Interviewer: The target is a bacterial phosphoribosyl transferase: MGEQIYFTNRVEAGQKLAELLEKYRDADAVVLALPRGGVIPARAVAKALNLPLGIIVVRKIGHPQNPEYAIAAVSESNQVVKNEIEVSGVDPIWFGTETLRQLKEAQRRRHNYWGDRPPIDLEGKIVIIVDDGLATGLTMMAAIAEAKSHQPKKIVVAVPVAASDTAEQIRSQTDEFVAVSVPDPFMGGVGLYYREFPQVSDAEVIVALTV
The starting minibinder is: NEKVKDLEVKELDDGVKLVSLKKDGKDLVAVVSGDQVLIVYPNEKLALEAMEDVKIGPNEKNLSDDEIKELVKKFIETNWDKKVEHIDEILENQ

Predicted structure:
Amino acid sequence: MGEQIYFTNRVEAGQKLAELLEKYRDADAVVLALPRGGVIPARAVAKALNLPLGIIVVRKIGHPQNPEYAIAAVSESNQVVKNEIEVSGVDPIWFGTETLRQLKEAQRRRHNYWGDRPPIDLEGKIVIIVDDGLATGLTMMAAIAEAKSHQPKKIVVAVPVAASDTAEQIRSQTDEFVAVSVPDPFMGGVGLYYREFPQVSDAEVIVALTV
Amino acid sequence: NEKVKDLEVKELDDGVKLVSLKKDGKDLVAVVSGDQVLIVYPNEKLALEAMEDVKIGPNEKNLSDDEIKELVKKFIETNWDKKVEHIDEILENQ
């Protein structure tokens, strides 16, 4: 009870996360959110550290017989990360078709959120990838792959809360991993660590990204 | 016979290739980017429709036509016996 961290909402969670990222204040760095939910804590981080805010759009690919169970993820530039065991058991022609469908949705969402503005140039910069929490790692691994494809100087993953096994997995794939809380055991889902965890609308994402 | 045959490569804009082929008397089209088969569809019209409004990204590996043909041949031969049903489903959902 006393050792478990609950956040009031995503804004507070982002503010607490920013305290752990103080060394990046005014750095040659960019904060990248995973929409939709990640945009709110990422905006709080970017504001506190005086850093530009952008997005990385990724989509889960669900098992064909259980769509809620993610077996892969795809980024907006077609970086694909797979649970190799699960993917080996599905029709690879179907998997290609479903990956393409999710890629199109990722690109549609990027345009919806970012419009025609050029993407923020990541080459040679510190990239701080923010989500509202990590229960599993597929979407974050796809986001890391997306960021790496742009040749950044350093990749930092920062989240308010993460499952401990996911934190270890992500830490091994990034230059730095930062979390406010890494509960063990991890209970249910990310939302259980927030008093208020409403769905974030597309409009809220667009407003958060407007400067 | 059951072998992949009649492979022809057609280049599209942005480095994407279409590979038409036959397998077991069926016409197929694979869409390839770099060294990866993206989709396999029953004909070029459906493959091009599936690729509408998607950006695959910048230059990847620049494989020769012979390398592309071998890539697609291996992909089809490795996977053909598993799930040809999805090809039929694509045709049925016209």

Designer: All structures and outcomes here are computed predictions, not measurements.

Interviewer: On the binder, Val37 in strand 4 has no steady target contact, and Lys83 in helix 2 grazes target Asp91. Rate Val37Ile with Lys83Val: helps, hurts, or neutral?

Designer: Helps, by prediction, and this becomes the parent sequence. Binder Val83 and Phe75 settle against target Ile93, and binder Gln36 and Ile56 reach target Asn78, though some packing elsewhere is lost. Ile37 only brushes target Gly96. Nonpolar cover for Ile93 may explain the gain, but neither mutation can be credited alone.

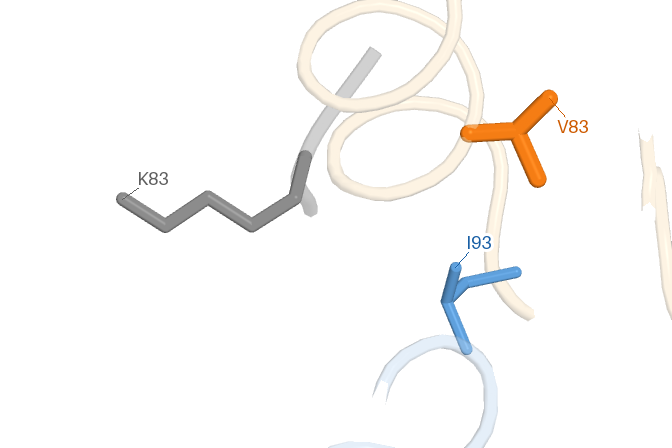
Lys83Val beside target Ile93, with the old binder overlaid on the new pose, the old side chain gray, the new orange and target residues blue. These views use one predicted model apiece and draw its polar contacts as dashes; the discussion ignores those that don't recur across predictions.

Interviewer: Binder Leu38, in strand 4, lightly touches target Asn78, Gly96 and Thr97. Would Leu38Asp help or hurt?

Designer: Hurt badly, in the model. No reliable pose emerges, so contacts cannot explain it, though burying a charge may be costly.

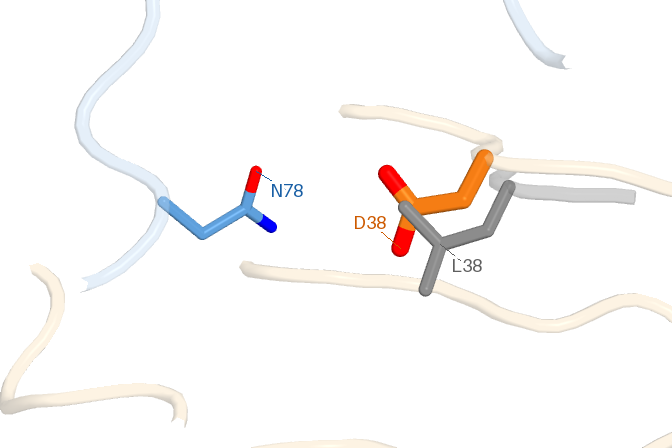
Leu38Asp beside target Asn78.

Interviewer: Binder loop residue Asp53 grazes target Gln107. Is Asp53Glu bad news for binding?

Designer: Yes, predicted binding weakens. Glutamate keeps the same faint contact, while binder Val83 loses its packing on target Ile93, for no evident reason.

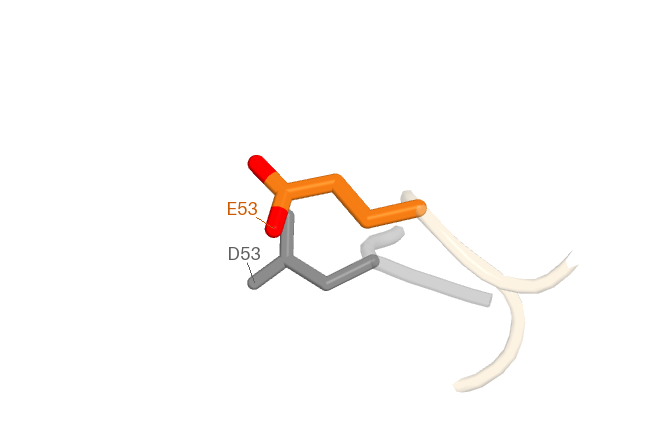
Asp53Glu, with no target residue near enough to draw.

Interviewer: Binder Lys82, in helix 2, rests against target Asp91. Predict the consequence of Lys82Trp for target engagement.

Designer: Probably weaker engagement. Tryptophan touches both Asp91 and Pro92 of the target, but it removes a positive charge that may suit the acidic Asp91.

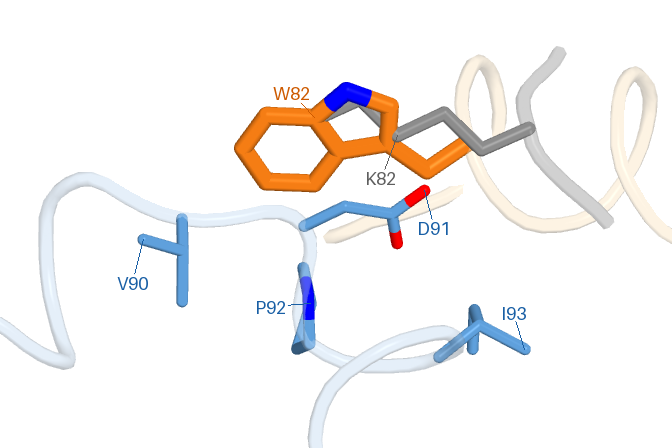
Lys82Trp with target Val90, Asp91, Pro92 and Ile93.

Interviewer: Binder Gln36, in strand 4, hydrogen-bonds to target Asn78. Describe the change in predicted affinity from Gln36Asp.

Designer: Predicted affinity falls. Aspartate packs against target Val80 and forms a salt bridge with the target's own Lys82. That apparently fails to repay the lost hydrogen bond and the loss of binder Val83's packing on target Ile93.

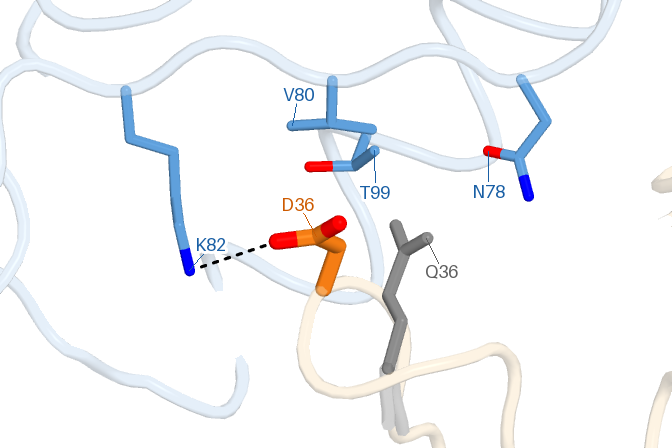
Gln36Asp with target Asn78, Val80, Lys82 and Thr99.

Interviewer: Binder Ile39, in strand 4, just reaches target Leu100. How do you rate Ile39Leu?

Designer: It hurts predicted binding. Leucine makes the same marginal contact, so the contacts leave this unexplained.

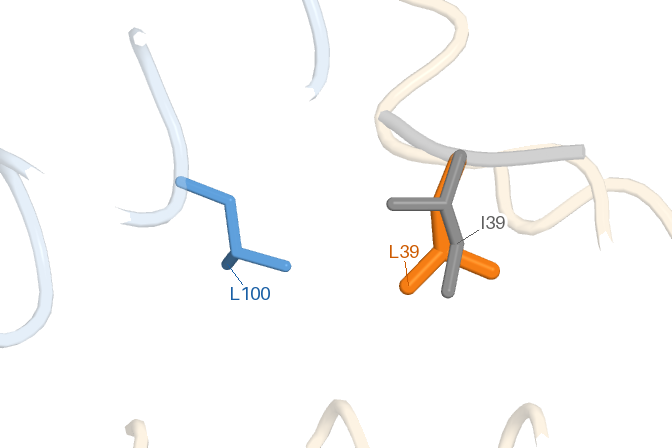
Ile39Leu beside target Leu100.

Interviewer: Would Ile39Thr, at that same spot near target Leu100, help or hurt?

Designer: It is predicted to hurt greatly. Yet threonine hydrogen-bonds to target Thr97, and binder Leu38 gains a backbone bond to that residue. Polar groups must shed water to pair up, and perhaps these bonds do not cover the cost.

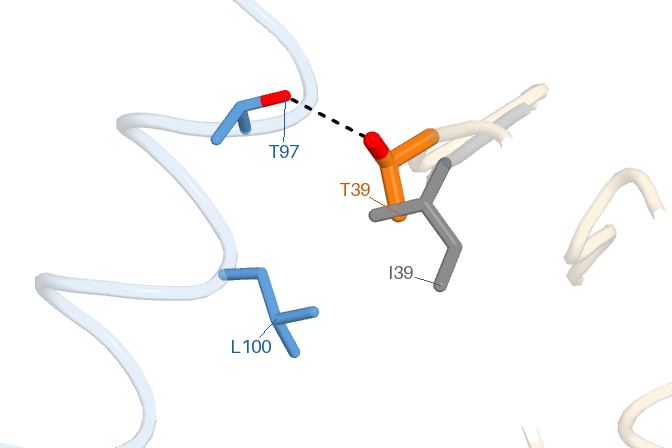
Ile39Thr with target Thr97 and Leu100.

Interviewer: Back at binder Gln36, the partner of target Asn78, is Gln36Tyr bad news?

Designer: Yes, modelled binding is weaker. Tyrosine merely skims target Lys82 and Thr99, and the hydrogen bond goes. Binder Met51 and Val54 also stop packing on target Leu100, and binder Ile39 moving onto it seems not to compensate.

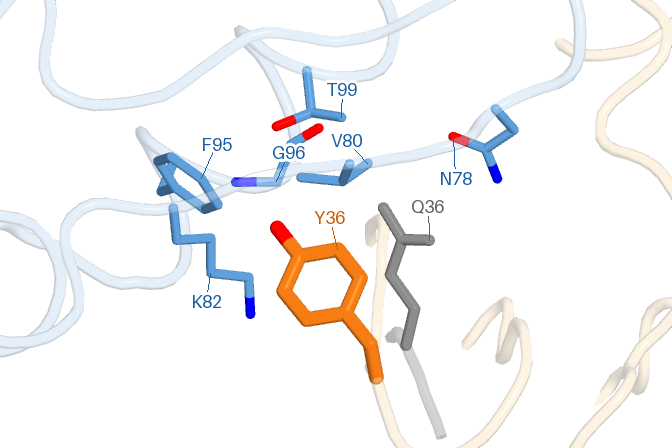
Gln36Tyr among target residues including Asn78, Lys82 and Thr99.

Interviewer: Binder Leu38 sits loosely by target Asn78, Gly96 and Thr97. Predict the consequence of Leu38Ala.

Designer: Probably weaker engagement. Alanine still brushes Gly96 and Thr97, but binder Gln36 and Ile56 let go of target Asn78. New contacts, including a salt bridge from binder Asp53 to target Lys104, do not rescue it. Leucine's bulk may help position its neighbors.

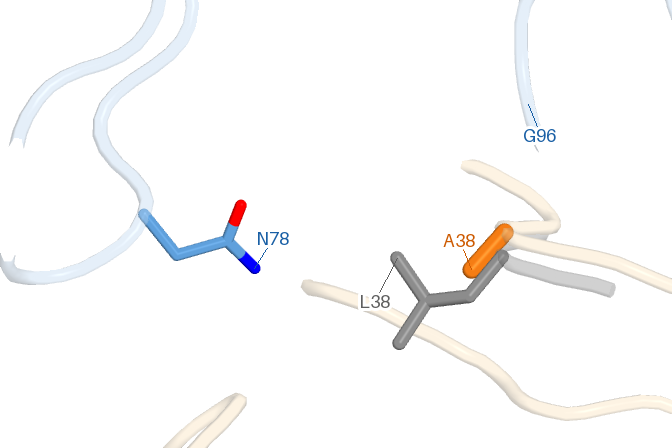
Leu38Ala with target Asn78 and Gly96.

Interviewer: What happens to predicted affinity when Gln36Thr replaces the glutamine bonded to target Asn78?

Designer: It holds about steady, and the parent sequence stays. Threonine makes only glancing contacts, but binder Ser33 now bonds to Asn78, and binder Asp35 pairs with target Lys82. These gains may offset Asp35's nearness to the like-charged target Glu84 and lost packing by binder Val83.

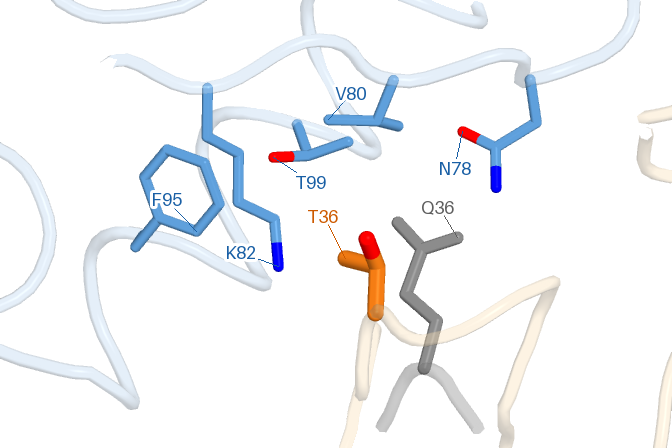
Gln36Thr with target Asn78, Val80, Lys82, Phe95 and Thr99.

Interviewer: Binder Ala50, in helix 1, bonds through its backbone to target Lys104, and binder loop residue Ile56 leans on target Asn78. Rate Ala50Asp with Ile56Trp.

Designer: Roughly neutral in the prediction, so neither is kept. Asp50 adds a salt bridge to Lys104, and Trp56 extends to target Leu103. However, binder Gln36 loses its bond to Asn78, and binder Val54 its packing on target Leu100, so gains and losses may cancel.

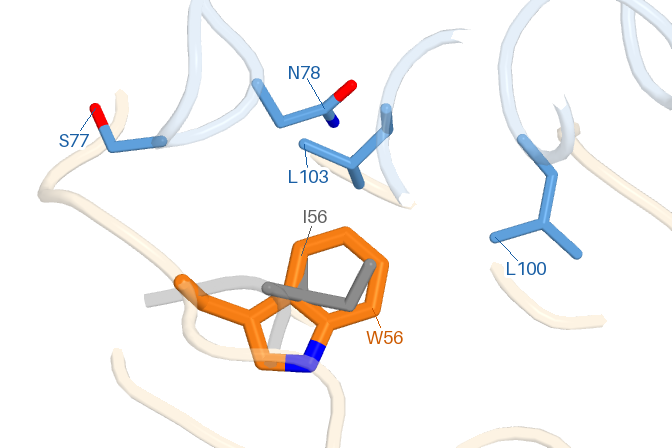
Ile56Trp with target Ser77, Asn78, Leu100 and Leu103.

Interviewer: Binder Ile39 grazes target Leu100, and binder Val83 lies against target Ile93. Would Ile39Lys with Val83Trp help or hurt?

Designer: Hurt severely, by prediction, leaving no trustworthy pose. A charge near Leu100 or a bulky ring crowding Ile93 could be responsible, but the two cannot be separated.

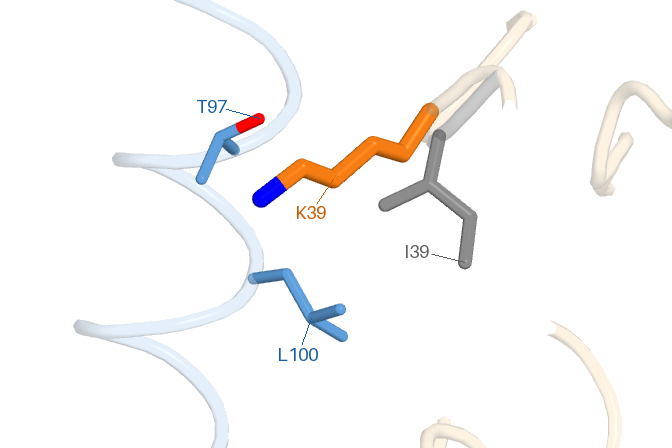
Ile39Lys with target Thr97 and Leu100, the variant overlaid on the earlier design's pose.

Interviewer: Is Val83Ala, trimming that binder valine on target Ile93, bad news?

Designer: No, it is good news for predicted binding, and this becomes the parent sequence. Alanine hardly reaches Ile93, but binder Val40 now packs there. A smaller side chain may let the strand approach more closely.

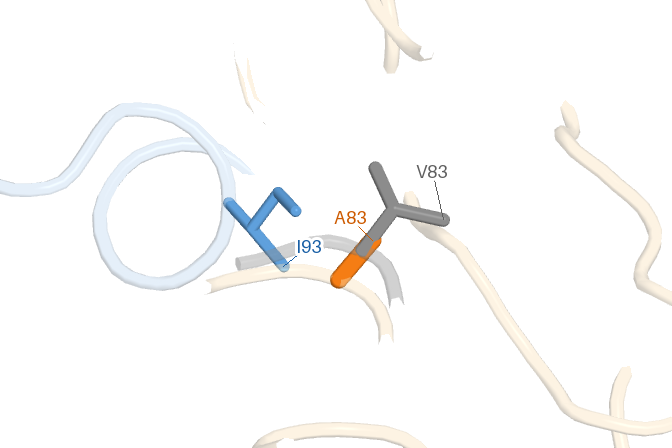
Val83Ala beside target Ile93.

Interviewer: In the binder's loop, Glu52 brushes target Lys104, while Val54 nestles among target Leu100, Leu103 and Lys104. Predict the consequence of Glu52Asp with Val54Ile.

Designer: Probably much weaker engagement. Ile54 keeps those partners, but Asp52 has no steady contact. Binder Ala50 loses its bond to Lys104, and binder Val40 comes off target Ile93. Either mutation might disturb how the loop sits.

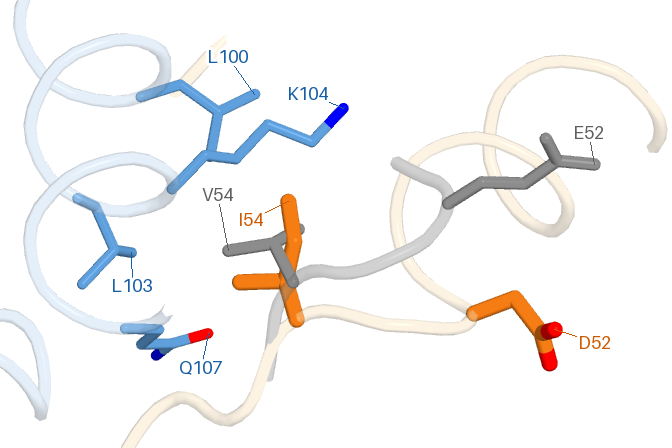
Val54Ile and Glu52Asp with target Leu100, Leu103, Lys104 and Gln107.

Interviewer: Binder Leu38 has only its light contacts with target Asn78, Gly96 and Thr97. Describe the effect of Leu38Phe.

Designer: Predicted affinity falls. Phenylalanine packs against target Thr99 and Leu100 and makes a backbone bond to target Thr97, while binder Met51 loses Leu100. Since alanine and aspartate also fare worse, this position seems to suit leucine's size and shape.

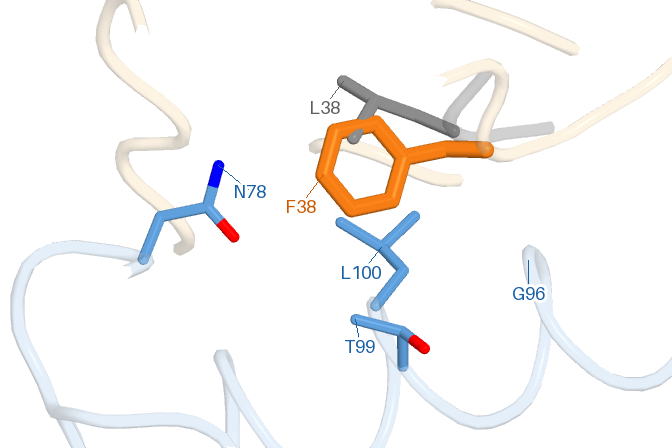
Leu38Phe with target Asn78, Gly96, Thr99 and Leu100.

Interviewer: Binder Asn79, in helix 2, rests on target Pro92. Rate Asn79Ser.

Designer: It hurts predicted binding a great deal. Serine scarcely reaches Pro92 and is probably too short to cover the ring. A new backbone bond between binder Gly57 and target Ser77 does not make up for it.

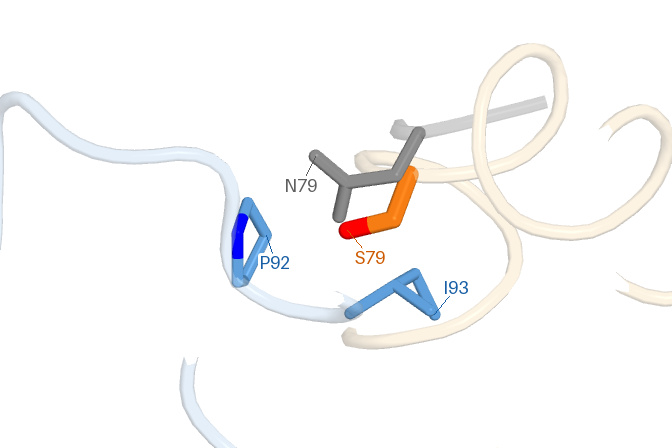
Asn79Ser with target Pro92 and Ile93.

Interviewer: Binder His86, also in helix 2, packs against target Ile93. Would His86Tyr help or hurt?

Designer: Hurt, according to the model. Tyrosine keeps that contact and adds packing and a hydrogen bond with target Thr97, so the contacts do not account for the decline.

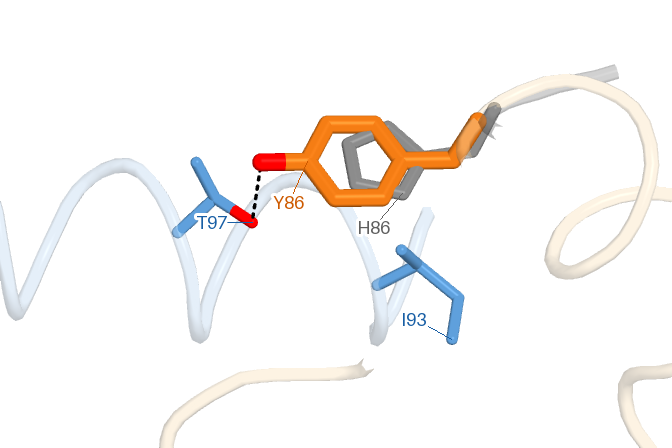
His86Tyr with target Ile93 and Thr97.

Interviewer: In the current parent sequence, binder Ile39 packs against target Leu100. Is Ile39Gly bad news?

Designer: No, predicted binding improves, and the mutation is kept. Glycine only skims target Gly96 and Thr97. Binder Leu38 now packs on target Thr99, binder Ile56 replaces Met51 against target Leu100, and binder His86 hydrogen-bonds to target Asp91. Removing the side chain may allow a closer fit that leucine and threonine do not.

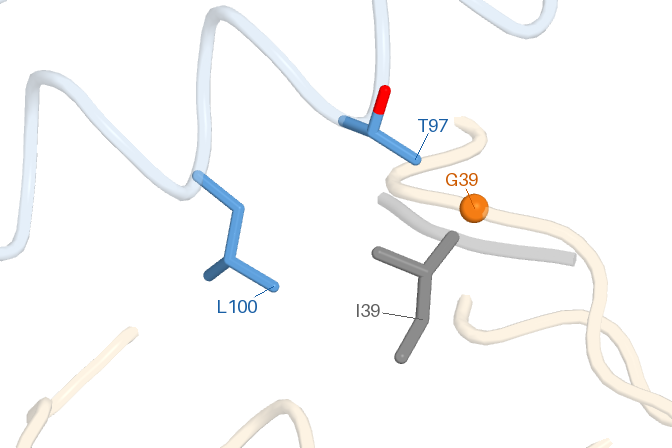
Ile39Gly with target Thr97 and Leu100.

Interviewer: Which variant is best overall?

Designer: The one carrying Val37Ile, Ile39Gly and, by way of valine, Lys83Ala. It is predicted to bind far better than the start, with a confidently modelled interface. Its sequence is: NEKVKDLEVKELDDGVKLVSLKKDGKDLVAVVSGDQILGVYPNEKLALEAMEDVKIGPNEKNLSDDEIKELVKKFIETNWDKAVEHIDEILENQ

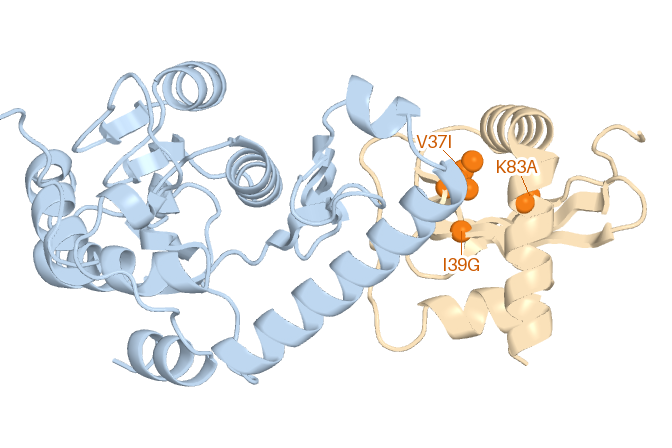
The whole final complex, with the target pale blue, the binder pale orange and side chains that differ from the start as orange spheres.

Interviewer: What does this target want from a binder?

Designer: The predictions favor snug, largely nonpolar packing along the target helix from Pro92 to Gln107. Binder Val40, Phe75 and His86 surround target Ile93, and binder Asn79 covers target Pro92. Further along, binder Leu38 meets target Thr99, while binder Val54 and Ile56 share target Leu100. Polar partners line the edges: binder Gln36 for target Asn78, binder Lys82 and His86 for target Asp91, and the binder's loop backbone for target Lys104 and Gln107.

On the binder, they favor glycine at 39, alanine at 83, leucine at 38, asparagine at 79, lysine at 82 and histidine at 86, with loop residues 52 to 54 left alone. They disfavor aspartate at 36 or 38 and larger aromatic side chains at 36, 38, 82 or 86, even where these add contacts.